# Designing a nanobody against a YhcH/YjgK/YiaL family protein

The target is a YhcH/YjgK/YiaL family protein from Campylobacterales.

Target sequence: MAIITNIKYIQYFFNDSIALKYLYSVCKNGHKNQIRIFNLPLNSFKKEPITDNLFALEQNYITKSRADCFWESHKQYIDIQLHLSGIEQMEFNNINSFKISKPYDAARDLIIYEDNNYSNKIIMQKNDIAIFFPEDAHLGTAMYNKTPSNILKTVIKYPLRLWR

Starting nanobody, numbered sequentially rather than by an antibody scheme: QVQLQESGGGLVQAGGSLRLSCAASGSDIDTYDMGWYRQAPGKQRELVAHSSVLDIIVYADSVKGRFTISRDNAKNTVYLQMNSLKPEDTAVYYCNAERDFFIVEGIDYWGQGTQVTVSS

All structures and binding effects here are predicted by computer, not measured in a laboratory.

## Trial 1

Does the nanobody hold the target more tightly with threonine in place of both Asp30 and Ile103?

Seemingly not; its predicted grip loosens greatly, so the starting design remains the incumbent, the best so far. Asp30 in CDR1 only grazes target Lys47, and Ile103 in CDR3 brushes target Lys64 and Phe70. The variant cannot be placed reliably, and these faint contacts do not explain why.

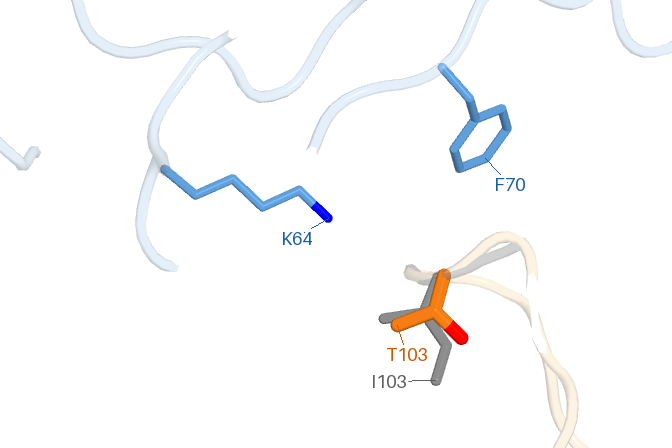
Threonine in place of Ile103 near target Lys64 and Phe70, with the old side chain gray, the new orange and target residues blue. The close-ups each come from a single predicted structure, whose polar contacts are dashed; the text goes by what most predictions agree on, which may be fewer bonds.

## Trial 2

With methionine in place of Val58 and phenylalanine in place of Ile103, is binding tighter, looser or the same?

Tighter, by prediction, and both replacements carry forward. Met58 in CDR2 keeps valine's contacts with target Ala106 and Ala107. Phe103 lies against target Asn43, Ser44, Phe45, Gln59 and Tyr61. Its broad ring plausibly covers more surface, though neither replacement is tested alone.

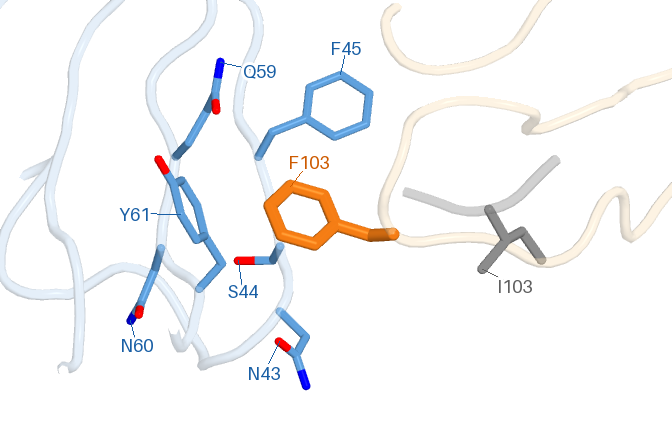
Phenylalanine in place of Ile103 near target Phe45, Gln59 and Tyr61, with the old binder overlaid on the new pose.

## Trial 3

Would glutamine in place of Asp55 and leucine in place of Phe103 disrupt binding?

Yes, modelled binding is severely disrupted, and the incumbent stays. The pair removes CDR2's salt bridge to target Lys47 and the newly added ring. Either loss could matter, but no dependable pose emerges to show the new contacts.

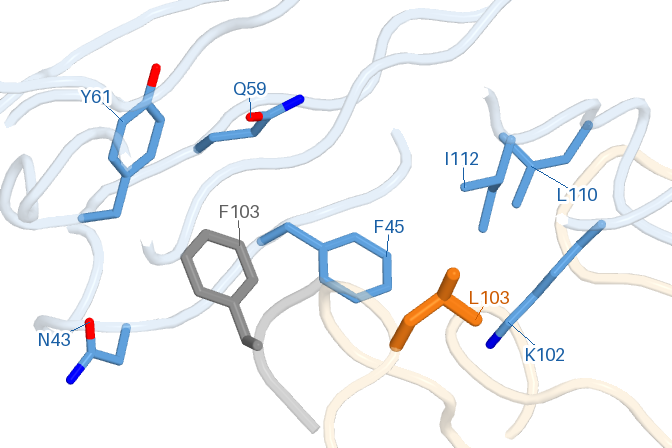
Leucine in place of Phe103, overlaid on the earlier pose near target Phe45, Gln59 and Tyr61.

## Trial 4

Does arginine in place of Asp100 help or hurt?

It is predicted to help, and is kept. This CDR3 aspartate hardly reaches target Arg108, whereas arginine rests against it despite their like charges. Arginines can stack their flat ends, which may offset the repulsion. The loop's other contacts change too: binder Phe101 gains target Ser44, while binder Phe103 leaves target Asn43, Ser44 and Phe45.

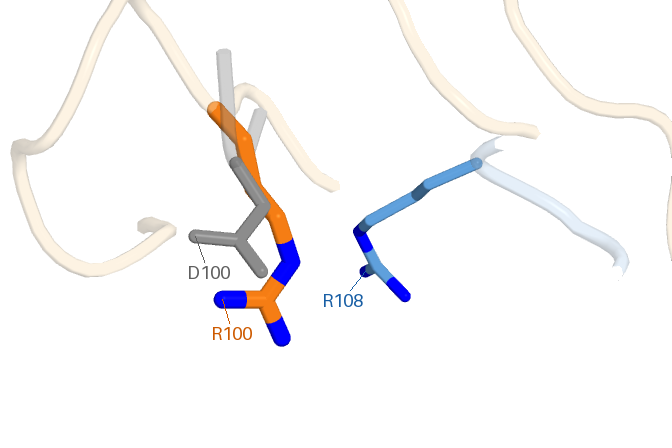
Arginine in place of Asp100 beside target Arg108.

## Trial 5

Are glycine in place of Arg100 and isoleucine in place of Phe101 harmful or helpful to the complex?

Very harmful in the model, so both are dropped. Arg100 meets target Arg108, and Phe101 covers target Asn43, Ser44 and Phe45, but neither successor keeps a stable contact. Glycine may slacken the loop, and isoleucine lacks a flat aromatic face.

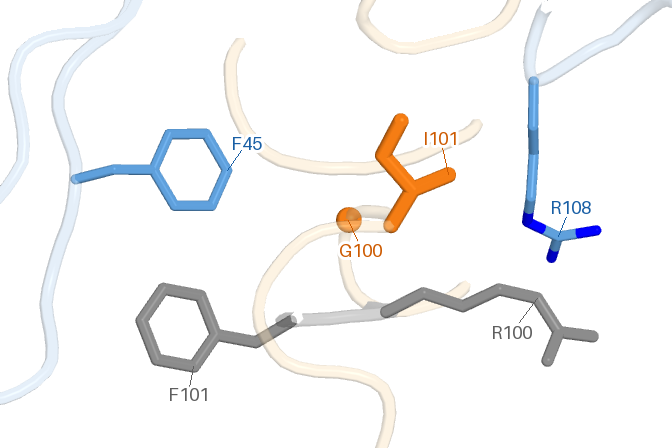
Glycine and isoleucine in place of Arg100 and Phe101 near target Phe45 and Arg108, with the old binder overlaid on the new pose.

## Trial 6

Does phenylalanine in place of Arg99, with leucine in place of Phe102, tighten the hold?

Seemingly yes; predicted binding improves, making this the incumbent. Arg99 has no lasting target contact, while Phe99 meets target Phe45, a suitably nonpolar partner. Leu102 gives up target Asn43 and Gln59, keeps Tyr61 and hydrogen bonds through its backbone to Lys64. Either replacement could supply the gain.

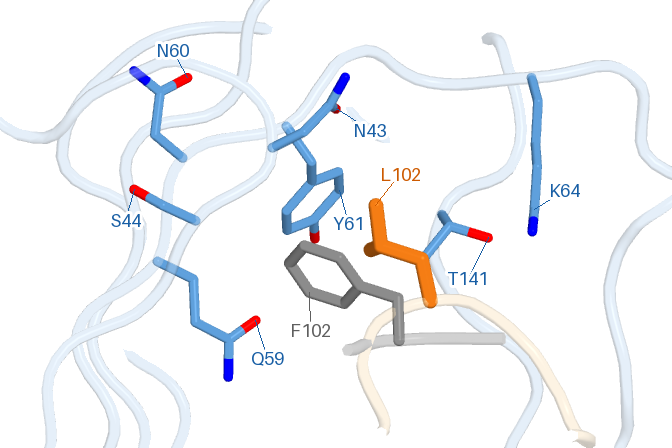
Leucine in place of Phe102 near target Asn43, Gln59, Tyr61 and Lys64.

## Trial 7

Would lysine in place of Arg100 and arginine in place of Phe101 disrupt binding?

Yes, computed binding falls sharply, and neither is kept. Lys100 leaves target Arg108 and merely skims Phe45. Arg101 loses the ring's contacts with target Asn43, Ser44, Phe45 and Gln59, suggesting that a flexible, charged chain suits this patch poorly.

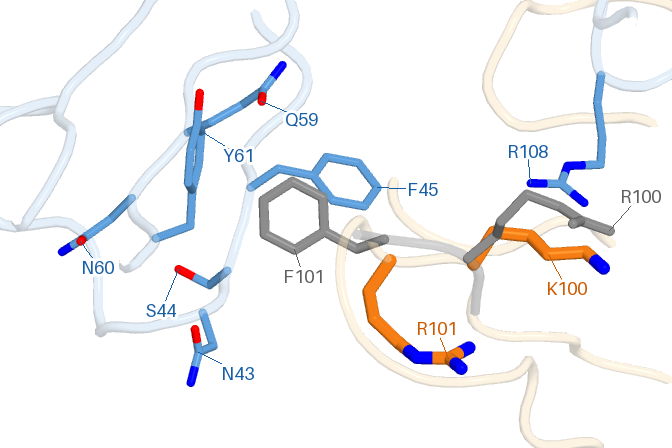
Lysine and arginine in place of Arg100 and Phe101 near target Phe45, Gln59 and Arg108.

## Trial 8

What is the verdict on glycine in place of Ser52 and asparagine in place of Asp55: tighter, looser or the same?

Tighter in the prediction, and both join the incumbent. Gly52 loses serine's hydrogen bond to the backbone of target Ala107, but binder His50 now makes one, perhaps using the freed space. Asn55 trades the salt bridge with target Lys47 for a hydrogen bond and touches target Phe55, where a neutral amide may sit more comfortably.

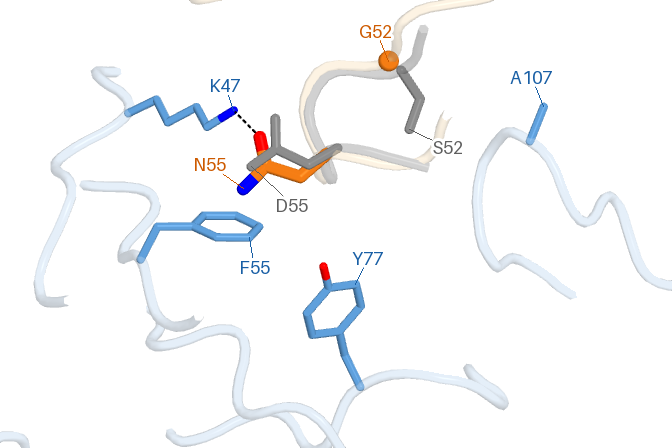
Glycine and asparagine in place of Ser52 and Asp55 near target Lys47, Phe55 and Ala107.

## Trial 9

Do lysine in place of Arg100 and isoleucine in place of Leu102 help or hurt?

They hurt predicted binding and are set aside. Lys100 only brushes target Arg108 and Leu110. Ile102 retains leucine's contacts with target Tyr61 and Lys64 and adds Thr141. Binder Val104 loses target Lys102, but the contacts give no clear cause.

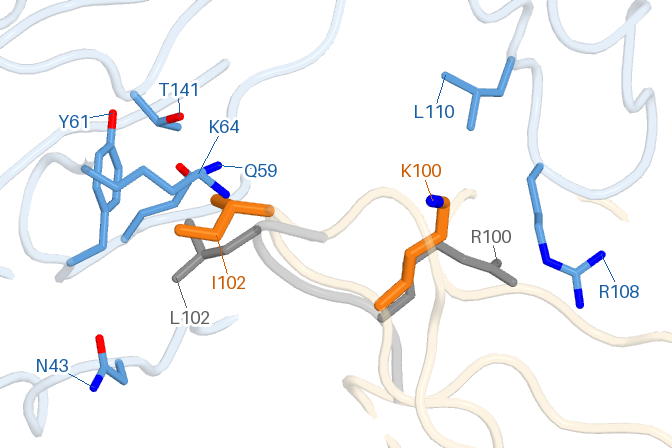
Lysine and isoleucine in place of Arg100 and Leu102 near target Tyr61, Arg108 and Thr141.

## Trial 10

Is tyrosine in place of Val53, with arginine in place of Ile56, harmful or helpful?

Very harmful, as computed; the incumbent stands. Both CDR2 positions keep their partners, while Tyr53 adds target Leu57 and Arg56 hydrogen bonds to the backbone of target Ala106. However, binder His50 loses its bond to target Ala107, so the bulkier residues may unsettle the loop.

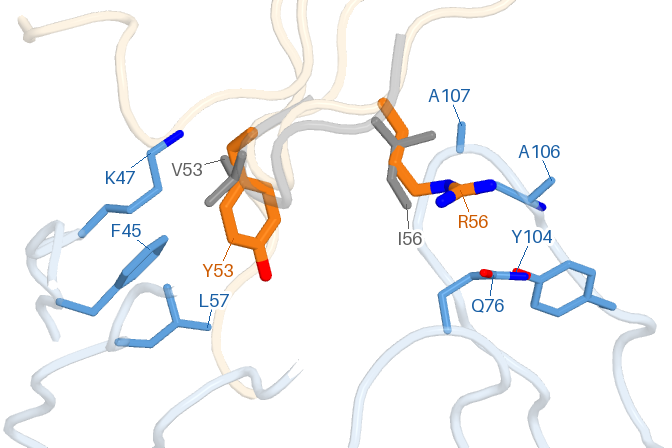
Tyrosine and arginine in place of Val53 and Ile56 near target Phe45, Leu57, Gln76 and Ala106.

## Trial 11

Does the variant with proline in place of Phe101 hold on more tightly?

Seemingly not; its modelled grip is far weaker, and it is discarded. Proline keeps target Phe45 but loses Asn43, Ser44 and Gln59. Binder Leu102 also loses its backbone bond to target Lys64. This lone replacement suggests that the ring's reach, the loop's shape or both matter.

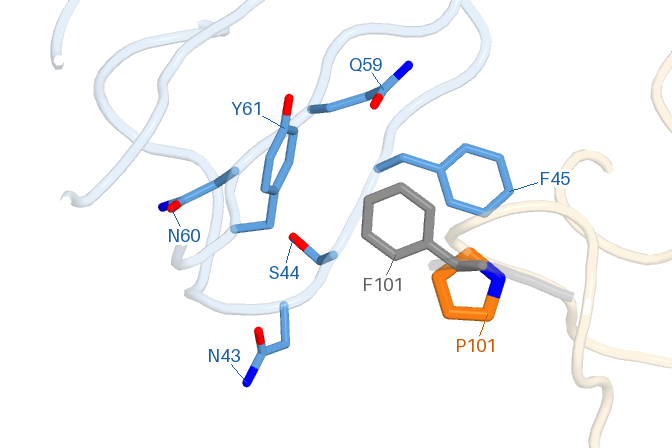
Proline in place of Phe101 near target Asn43, Ser44, Phe45 and Gln59.

## Trial 12

Is binding tighter, looser or the same with phenylalanine in place of Arg100?

Looser, by prediction, so arginine stays. The ring lies against target Arg108 without charge repulsion, yet binder Ile56 loses target Gln76. Removing a like-charge pair is no guarantee of improvement, and the local contacts leave arginine's advantage unexplained.

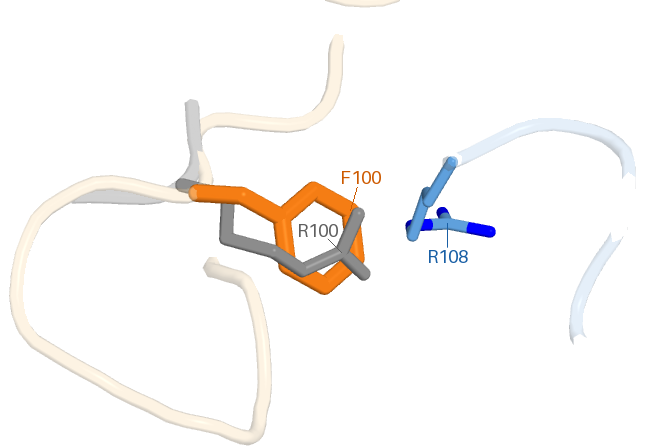
Phenylalanine in place of Arg100 beside target Arg108.

## Trial 13

Would glutamate in place of Val53 and tyrosine in place of Phe99 disrupt binding?

Yes, expected binding drops steeply, and neither carries forward. Tyr99 still meets target Phe45. Glu53 keeps the backbone bond to target Lys47 but loses Phe45, plausibly because a carboxylate dislikes that nonpolar surface. A new salt bridge from binder Asp30 to target Lys47 does not compensate.

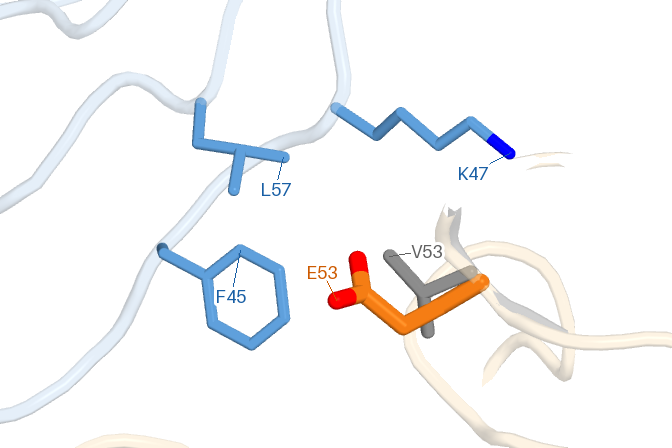
Glutamate in place of Val53 near target Phe45, Lys47 and Leu57.

## Trial 14

Do leucine in place of Val53 and alanine in place of Arg100 help or hurt?

They hurt in the model, leaving the incumbent unchanged. Leu53 preserves valine's contacts and adds packing against target Lys47, while Ala100 scarcely reaches target Arg108. Losing arginine may be the cost, though leucine's effect cannot be separated.

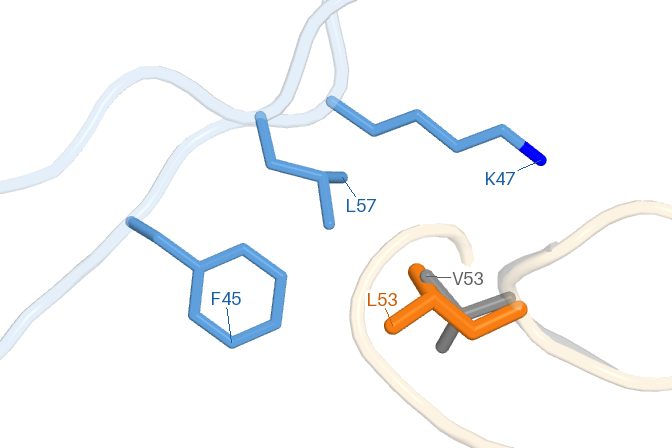
Leucine in place of Val53 near target Phe45, Lys47 and Leu57.

## Trial 15

Are serine in place of Gly52 and phenylalanine in place of Leu54 harmful or helpful?

Harmful, the prediction says, so both are dropped. Serine regains its bond to target Ala107 as binder His50 loses its own, hinting that the two compete. Phe54 keeps target Phe55, Tyr77 and Lys157 and adds Leu57 and Arg108, but binder Ile56 slips off target Gln76.

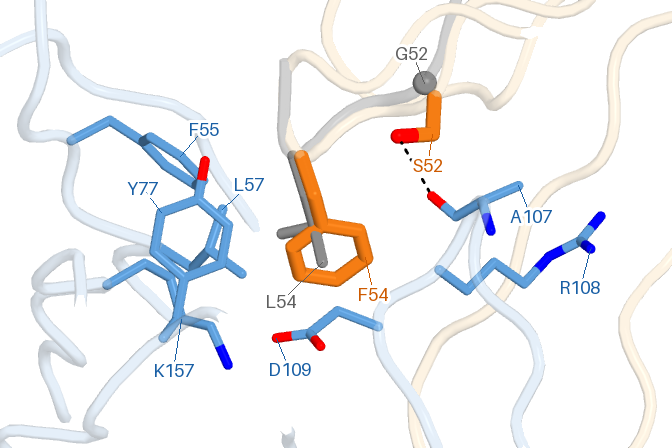
Serine and phenylalanine in place of Gly52 and Leu54 near target Phe55, Leu57, Ala107 and Lys157.

## Trial 16

Does alanine in place of Thr31, with proline in place of Val53, strengthen the grip?

Seemingly not; the computed grip loosens greatly, and the incumbent remains. Ala31 in CDR1 still touches target Phe45, whereas Pro53 loses it. The bond from binder His50 to target Ala107 and the salt bridge from binder Glu105 to target Lys102 also disappear, perhaps because rigid proline changes how the nanobody sits.

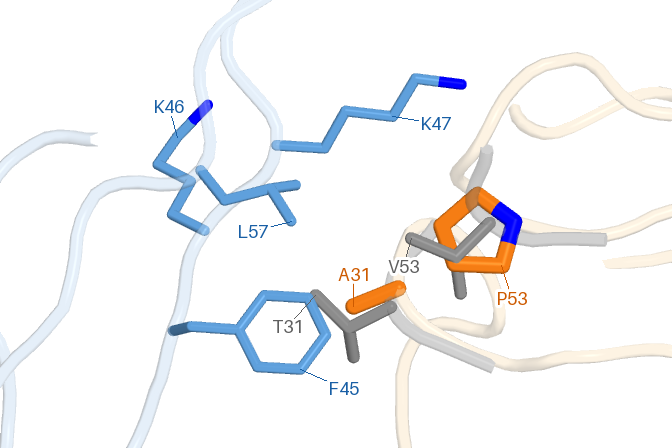
Alanine and proline in place of Thr31 and Val53 near target Phe45 and Lys47.

## Trial 17

With leucine in place of Gly52 and tyrosine in place of Phe101, is binding tighter, looser or the same?

Far looser, as modelled, and neither is adopted. Leu52 settles against target Ala107 and appears to displace binder His50. Tyr101 exchanges target Asn43, Ser44, Phe45 and Gln59 for Leu57, possibly because its hydroxyl does not fit the old site. Binder Val53 also loses target Phe45.

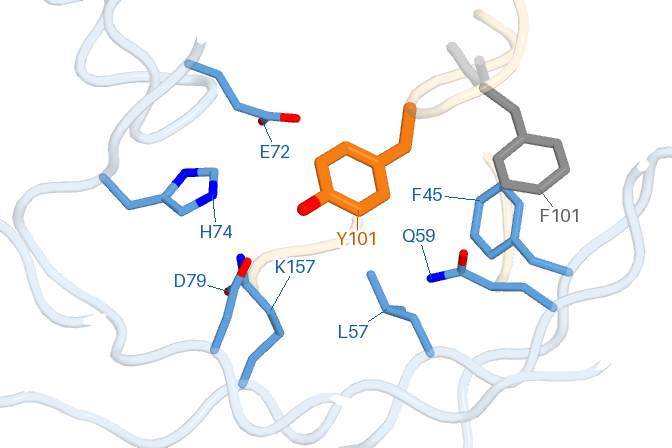
Tyrosine in place of Phe101 near target Phe45, Leu57 and Gln59.

## Trial 18

Would asparagine in place of Thr31 and valine in place of Leu102 disrupt binding?

Yes, predicted binding weakens, so the incumbent holds. Asn31 adds a hydrogen bond to the backbone of target Phe45. Val102 keeps target Tyr61 and Lys64 and adds Thr141, like isoleucine earlier. The contacts do not explain the decline, although branching close to the backbone may suit position 102 poorly.

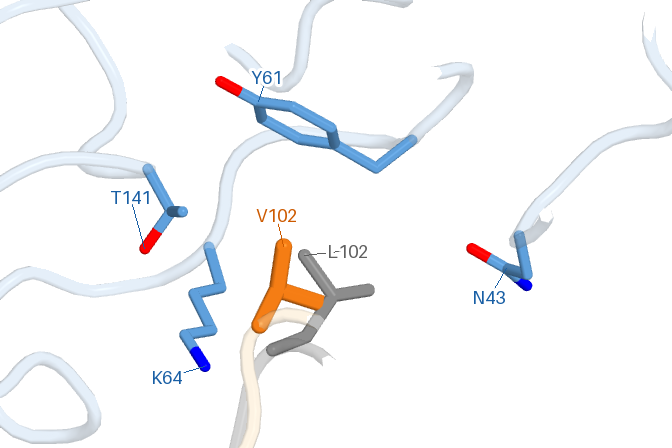
Valine in place of Leu102 near target Tyr61, Lys64 and Thr141.

## The final design and what the target wants

The best design comes from trial 8 and is predicted to bind far better than the start, with a confidently modelled interface. Its replacements leave Gly52, Asn55, Met58, Phe99, Arg100, Leu102 and Phe103.

Final sequence: QVQLQESGGGLVQAGGSLRLSCAASGSDIDTYDMGWYRQAPGKQRELVAHSGVLNIIMYADSVKGRFTISRDNAKNTVYLQMNSLKPEDTAVYYCNAEFRFLFVEGIDYWGQGTQVTVSS

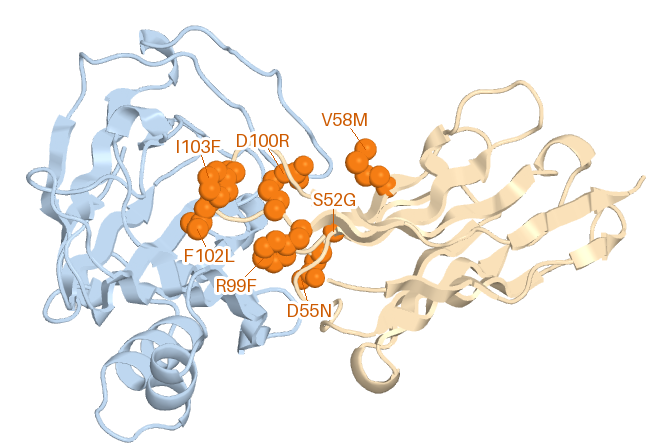
The final complex, with the target pale blue, the binder pale orange and side chains that differ from the start as orange spheres.

The predictions favor largely nonpolar packing around target Phe45, supplied by binder Thr31, Val53, Phe99 and Phe101. They prefer compact valine at 53 and phenylalanine at 101, although most alternatives are tested only in pairs. Elsewhere in CDR3, they favor Leu102 against target Tyr61 and Lys64, and Arg100 beside target Arg108 despite the charge. Binder Val104 and Glu105 engage target Lys102, while binder Phe103 ends without a steady contact.

In CDR2, they favor tiny Gly52, with His50 bonding to target Ala107, and neutral, polar Asn55 at target Lys47. Aliphatic side chains complete the surface: Leu54 against target Phe55 and Lys157, and Ile56 and Met58 around target Ala107.

The predictions disfavor variants carrying charge, proline or tyrosine at binder positions 53 or 101, bulk at 52, or isoleucine or valine at 102. Throughout, extra contacts alone do not ensure tighter predicted binding.